# Mutating a minibinder against a DUF5680 domain-containing protein

The target was a DUF5680 domain-containing protein, and the binder was an 89-residue minibinder. All structures and outcomes described here were computed, not measured.

Target sequence: MNGSFTPQQLFAFVDKAGKATYAGGGKYEENPERPGFFELVYDKESPWYYRDSYTGHSRSGGQEVVRLNNEPIWWSGYGGGMVEGKENMADQTFDFLKKALSQDEEGFESLRGPHEFTDGDWKYSYNQDGDIVDFYGYEEISYKREKVFWHRAVGGILKHK

Starting binder: KPLWEKYSAEELERKRKIIAEYNGYKVYAVDEKHVALVDEKDGEVIIMTVYSLARHISYQMANLSPEEQEELLKILRERVKKAIEEMER

Here is the predicted structure of the unmutated complex.
Amino acid sequence: MNGSFTPQQLFAFVDKAGKATYAGGGKYEENPERPGFFELVYDKESPWYYRDSYTGHSRSGGQEVVRLNNEPIWWSGYGGGMVEGKENMADQTFDFLKKALSQDEEGFESLRGPHEFTDGDWKYSYNQDGDIVDFYGYEEISYKREKVFWHRAVGGILKHK
Amino acid sequence: KPLWEKYSAEELERKRKIIAEYNGYKVYAVDEKHVALVDEKDGEVIIMTVYSLARHISYQMANLSPEEQEELLKILRERVKKAIEEMER
């Protein structure tokens, strides 16, 4: 049995880890554990450990895992990408996505971004059912009011018994 | 430019004032809503909102009461605002 934790502690760690990695332009691992994937690690708060692992580009999928004392205690899976025919906008869209994921919204314990965020012609929207314990999330990005990107996420606390 | 591409540890340390130190990080204001955490050991920079930093300290590191969490957030926001105003002079 790994150490005890509260949902609030877990959320705080996941939120910071995401901002230290993908949303904050963190460094990719040179030797990913999964071949052909891009992986980012946040391990500065032992015994807490976070790894984000994904593959693809204009369409992509990945997962986040949190370990406490090396035991996996939380997981999320995500996938989606550019709307068909909009693939050439992927890099611009992902730059905007990172900006959105670095935002927060007081009173909303989001596992992605805020409910809404606008920067010029770019708009991000996100809805979430549930919280760190068990969630489903759906996000979209529009450019000049035209949808160009979508992502789904799901995850929660793991029980090994 | 994204916020994390605008700031290096060297630039932050040369050009900005520390607004807090916590758990091996030096904390600098970057704009009215964001701070940069610089890891003293390796210089790695983490950008987050002032709100997220207060929440992390309150839940993960300090176990502060709700009242203490609100006070911490107010203090950090005031320090960020003052630091940004000083840099804009």

The site on the target included a helical stretch from Gln8 to Ala20, Tyr42 on a strand, the neighbouring loop residues Lys44 and Glu45, and an acidic loop from Asp104 to Glu109. The binder faced it mainly with its strands and second helix. Each trial was compared with the parent sequence, the best design up to that point.

## Trial 1: E44D

With E44D, computed binding went up sharply. Binder position 44, on the fourth strand, lay against target Lys44 and formed a salt bridge both before and after. The shorter aspartate may have held the same charge pair with less flexibility. Elsewhere, binder Asn23 gained a hydrogen bond to target Glu45, and binder Ile46 reached target Lys16 and Lys19. This variant became the parent sequence.

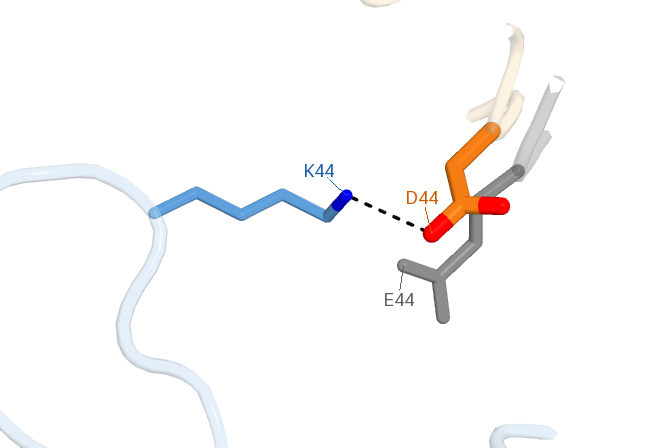
E44D beside target Lys44, with the old side chain gray, the new one orange and target residues blue. In every panel, a dashed line is a polar contact in that particular model; some don't hold up in repeat predictions, and the text doesn't count them.

## Trial 2: W4D/H56Y/E70K

W4D/H56Y/E70K scored below the parent sequence. Binder Trp4, in a loop, had covered target Ala23, Gly24, Gly25 and Lys98, whereas aspartate found no lasting partner. On the second helix, Tyr56 kept the histidine's contact with target Ala12 and Lys16 but lost its hydrogen bond to Asp15. Position 70 made no stable contact in either form.

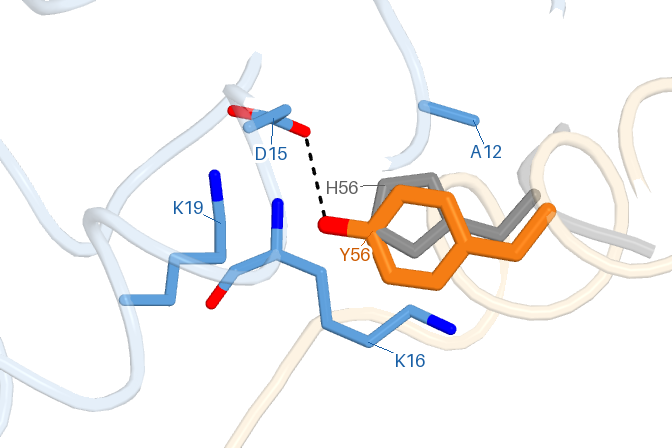
H56Y with target Ala12, Asp15, Lys16 and Lys19.

## Trial 3: W4D

W4D alone was predicted to be damaging. The aspartate formed a salt bridge with target Lys99 but also sat near the like-charged Asp119. That mixed environment probably did not repay the loss of the tryptophan's broad contact.

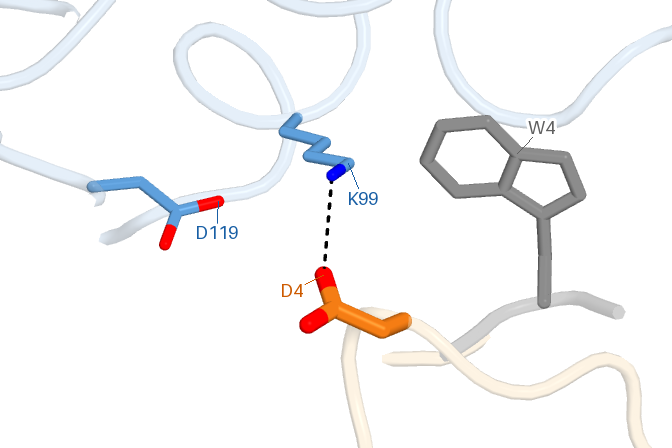
W4D near target Lys99 and Asp119, with the old binder laid onto the new pose.

## Trial 4: D44E/Q60L/M87E

Computed binding fell steeply with D44E/Q60L/M87E, and the binder could not be placed reliably. D44E undid the first trial's gain, while leucine could not reproduce the hydrogen bond from binder Gln60 to target Glu45. Binder Met87 had made no lasting contact.

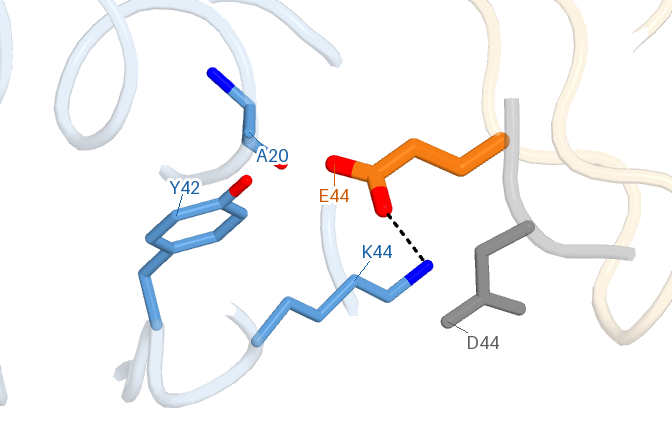
D44E with target Ala20, Tyr42 and Lys44.

## Trial 5: D42E/Y51R/Q60Y

D42E/Y51R/Q60Y scored far below the parent sequence, leaving the binding mode uncertain. Binder Asp42 had paired with target Lys44, and Gln60 with target Glu45. Binder Tyr51 had rested against target Asp104 and Glu106 and hydrogen-bonded to the Gly107 backbone. Arginine might seem suited to this acidic loop, but its own effect could not be separated from the others.

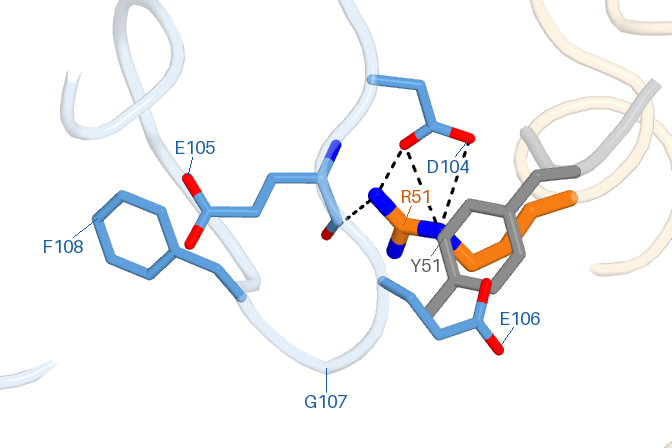
Y51R beside the target loop from Asp104 to Phe108.

## Trial 6: Y22F/Y59I/Q60M

Y22F/Y59I/Q60M was predicted to be severely damaging and gave no dependable complex. Each mutation removed a group that had hydrogen-bonded to the target: binder Tyr22 to Lys16, Tyr59 to Glu109 and Gln60 to Glu45. The Tyr59 ring had also covered target Gln8, Phe11 and Ala12.

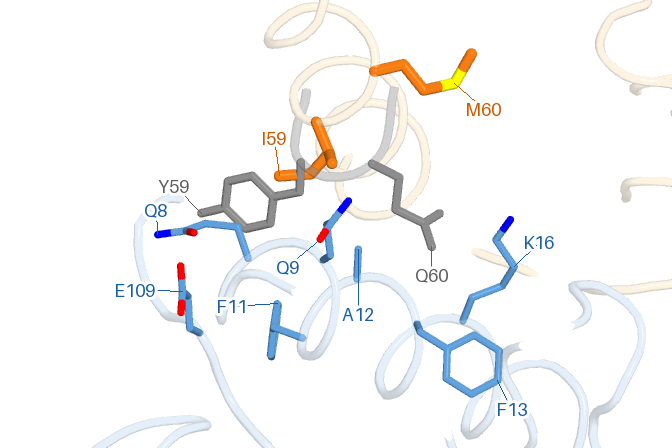
Y59I and Q60M near target Gln8, Phe11, Ala12, Lys16 and Glu109.

## Trial 7: M48I

M48I sent computed binding sharply down. Both side chains touched target Lys19 from the fourth strand, but nearby binder Ile46 lost target Lys16 and Lys19. The branched isoleucine may have fitted less well than flexible methionine, and new contacts from the binder's second helix did not compensate.

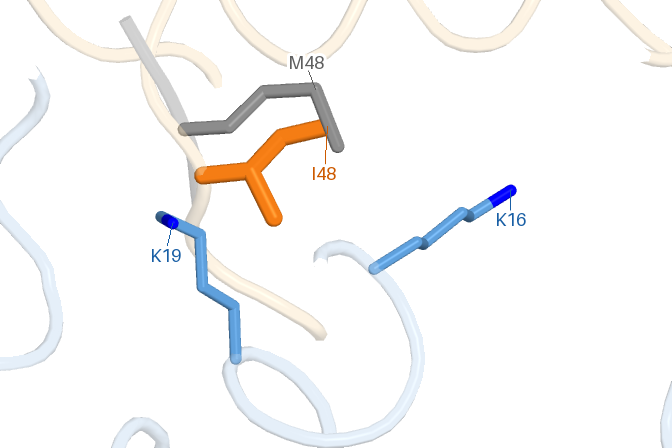
M48I with target Lys16 and Lys19.

## Trial 8: T49S/Y51W/Y59L

The T49S/Y51W/Y59L variant scored below the parent sequence. Binder Ser49 preserved the threonine's hydrogen bond to target Asp104. Trp51 stayed against the acidic loop but lacked the hydrogen bond to target Gly107, and Leu59 reached only target Gln8. Either tyrosine replacement could have contributed to the decline.

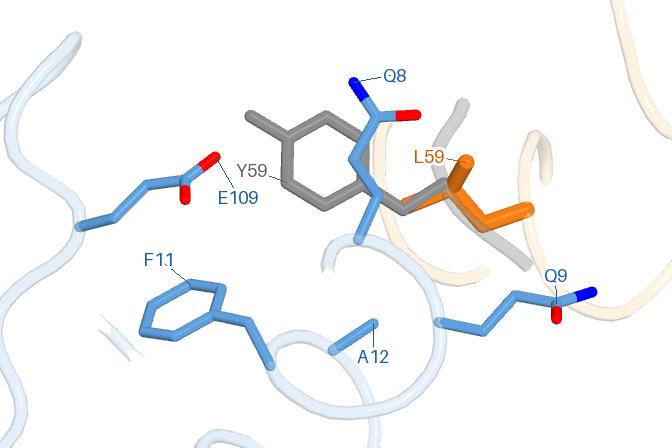
Y59L near target Gln8, Phe11, Ala12 and Glu109.

## Trial 9: I46M

I46M was predicted to be strongly damaging. Binder Ile46, on the fourth strand, had nestled among target Lys16, Lys19, Ala20 and Tyr42. Methionine lost Lys19, and binder Asn23, Arg55 and His56 lost hydrogen bonds. A compact, branched side chain may have seated the sheet better.

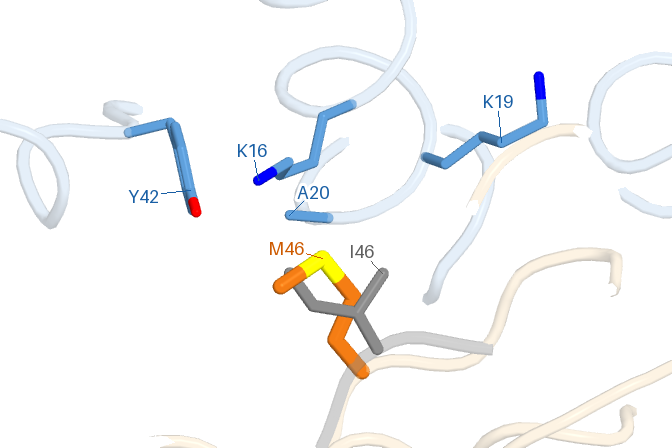
I46M among target Lys16, Lys19, Ala20 and Tyr42.

## Trial 10: Y59N

Y59N alone scored far below the parent sequence, with no trustworthy placement of the binder. Asparagine is polar but probably too small to cover target Gln8, Phe11 and Ala12 while reaching Glu109, as binder Tyr59 had done.

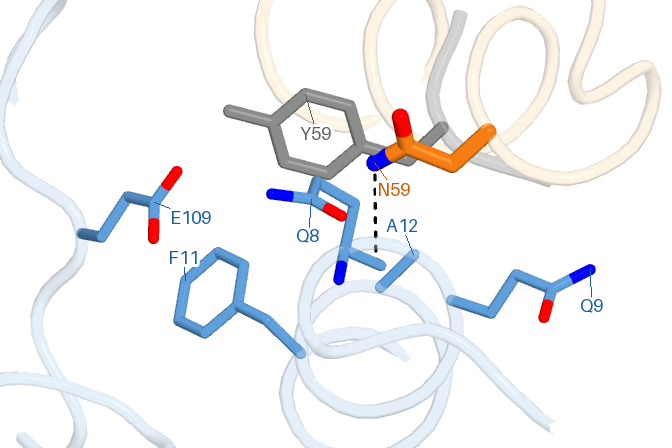
Y59N near target Gln8, Phe11, Ala12 and Glu109.

## Trial 11: E70K

Computed binding went down with E70K. Neither residue at this position on the binder's third helix held a contact with the target. Binder Asn23 and Arg55 lost hydrogen bonds, but no direct interaction explained why.

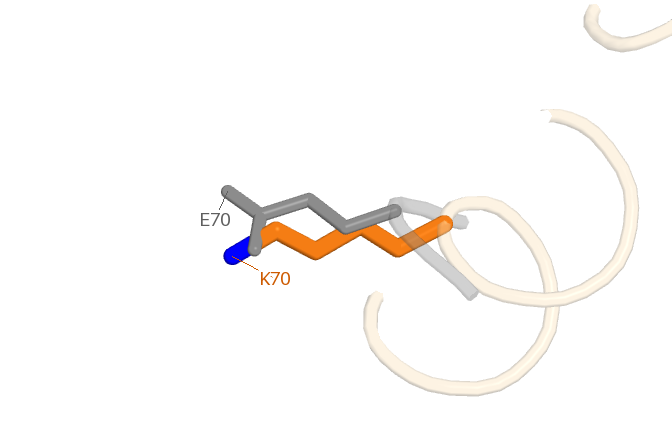
E70K, with no target residue close enough to be drawn.

## Trial 12: D39L/D42L/R55Y

D39L/D42L/R55Y was predicted to be highly damaging, and the modelled complex became unreliable. The leucines removed charges that had formed salt bridges with target Lys44. Binder Arg55 had lain against target Phe11 and hydrogen-bonded to the Phe108 backbone. Any of these changes could have mattered.

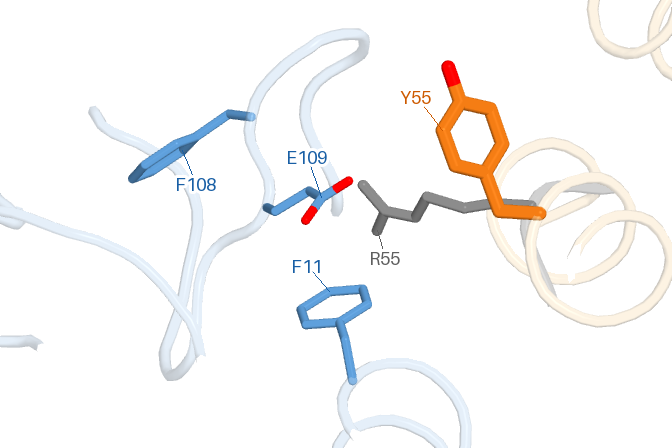
R55Y near target Phe11, Phe108 and Glu109, with the variant laid onto the earlier design's pose.

## Trial 13: W4D/H56Y/Q60E

W4D/H56Y/Q60E scored above the parent sequence. Binder Glu60 traded the glutamine's hydrogen bond to target Glu45 for a salt bridge with target Lys16, though it remained near the like-charged Glu45. Tyr56 kept the histidine's contacts, including the hydrogen bond to target Asp15, and Asp4 paired with target Lys99.

Since W4D and H56Y had fared worse alongside E70K, the new Lys16 bridge was a plausible contributor, but Q60E was never tested alone. All three mutations were carried forward.

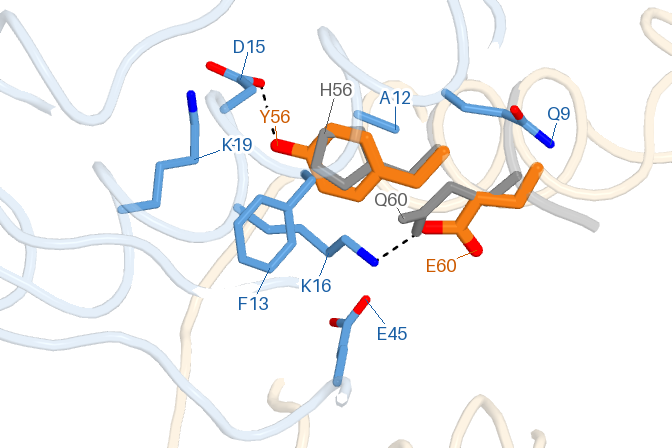
H56Y and Q60E near target Ala12, Asp15, Lys16 and Glu45.

## Trial 14: I46F/Y51F/E60K

With I46F/Y51F/E60K, computed binding dropped heavily and no credible pose emerged. Phenylalanine added bulk where binder Ile46 had met target Ala20 and Tyr42, and Y51F removed the hydroxyl that could bond to target Gly107. E60K put a positive charge where the binder had paired with target Lys16.

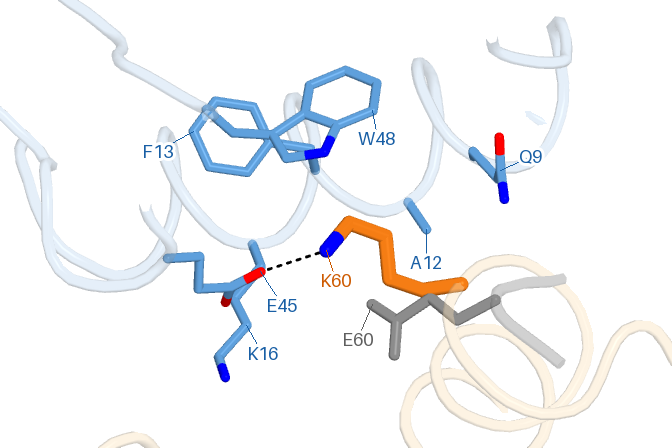
E60K near target Lys16, Glu45 and Trp48.

## Trial 15: R55K/Y56F/Y59M

R55K/Y56F/Y59M scored far below the parent sequence, and the binder's position was again uncertain. Lysine kept the charge at binder position 55 but lacked arginine's reach toward the target Phe108 backbone. Phe56 and Met59 had no hydroxyls for target Asp15 and Glu109. Together, these changes probably weakened the second helix's hydrogen bonding.

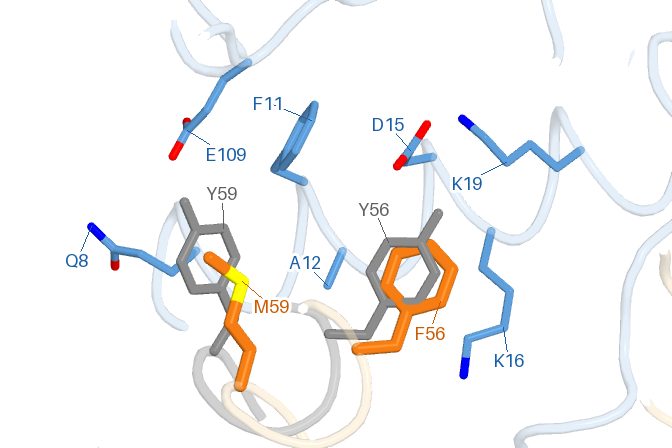
Y59M and Y56F near target Phe11, Ala12, Asp15, Lys16 and Glu109.

## Trial 16: S8T/Y25F/K74E

S8T/Y25F/K74E was predicted to be advantageous. On the binder's second strand, Phe25 gave up the tyrosine's hydrogen bond to target Tyr42 and settled against target Lys44, whose aliphatic stem can suit an aromatic ring. Binder Asp39 gained close contact with that lysine, and Asn23 regained its bond to target Glu45. Positions 8 and 74 made no lasting contacts, but indirect effects could not be excluded. This variant became the parent sequence.

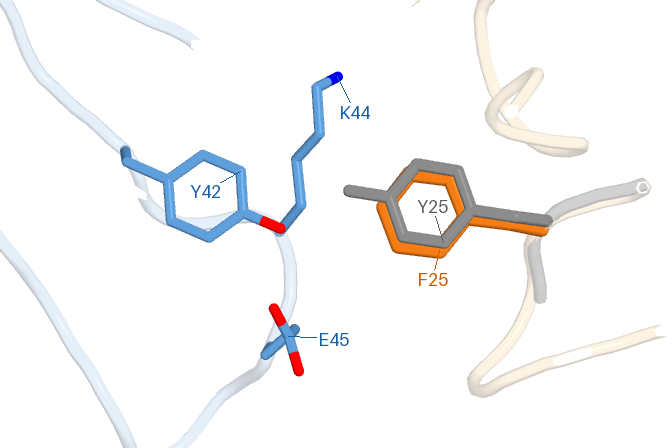
Y25F with target Tyr42, Lys44 and Glu45.

## Trial 17: M48I

In this background, M48I lowered computed binding. Binder Met48 had rested against target Lys19, whereas the shorter isoleucine only grazed it. Both tests of this mutation thus favored methionine.

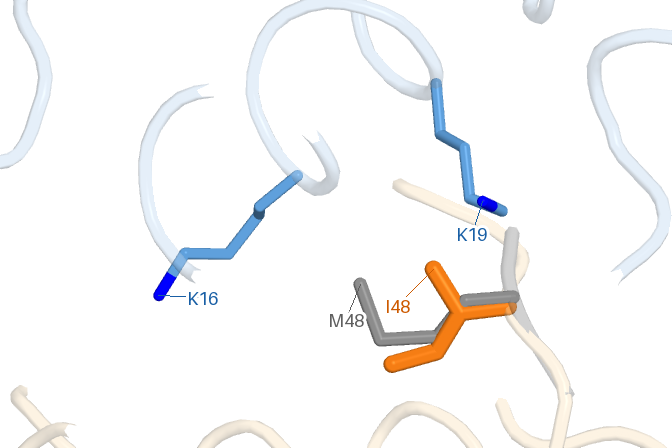
M48I beside target Lys16 and Lys19.

## The final design

The best design came from trial 16 and carried W4D/S8T/Y25F/E44D/H56Y/Q60E/K74E. It scored far above the starting binder, and its interface was predicted with confidence.

Final binder: KPLDEKYTAEELERKRKIIAEYNGFKVYAVDEKHVALVDEKDGDVIIMTVYSLARYISYEMANLSPEEQEELLEILRERVKKAIEEMER

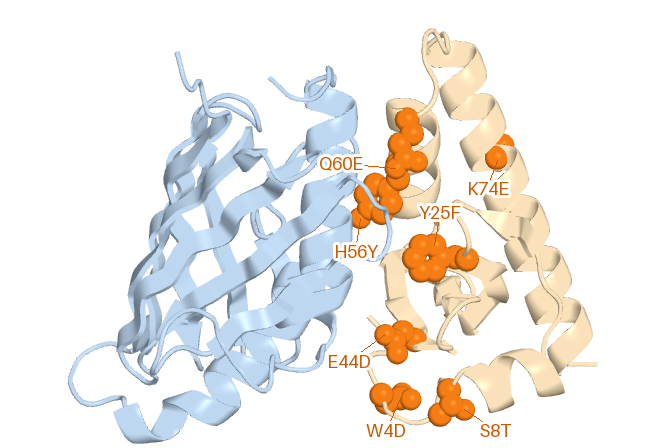
The final complex, with the target pale blue, the binder pale orange and side chains that differ from the start as orange spheres.

## What the predictions favor at this site

Around target Lys44, the predictions favored an acidic cluster of binder Asp39, Asp42 and Asp44, with Phe25 alongside. Single mutations supported aspartate over glutamate at binder position 44, branched Ile46 against target Ala20 and Tyr42, and flexible Met48 against target Lys19. They also supported Tyr59, whose ring covered target Gln8 and Phe11 while its hydroxyl reached Glu109.

The remaining preferences rested on contacts and combined mutations. Target Lys16 was met by a hydrogen bond from binder Tyr22 and a negative charge from Glu60, and target Asp15 by Tyr56. The acidic loop took hydrogen bonds from binder Thr49, Tyr51, Ser52 and Arg55.

The predictions argued against shrinking binder Tyr59, exchanging the shapes at positions 46 and 48, or stripping several polar contacts at once. Even a change away from the interface, E70K, carried a predicted cost.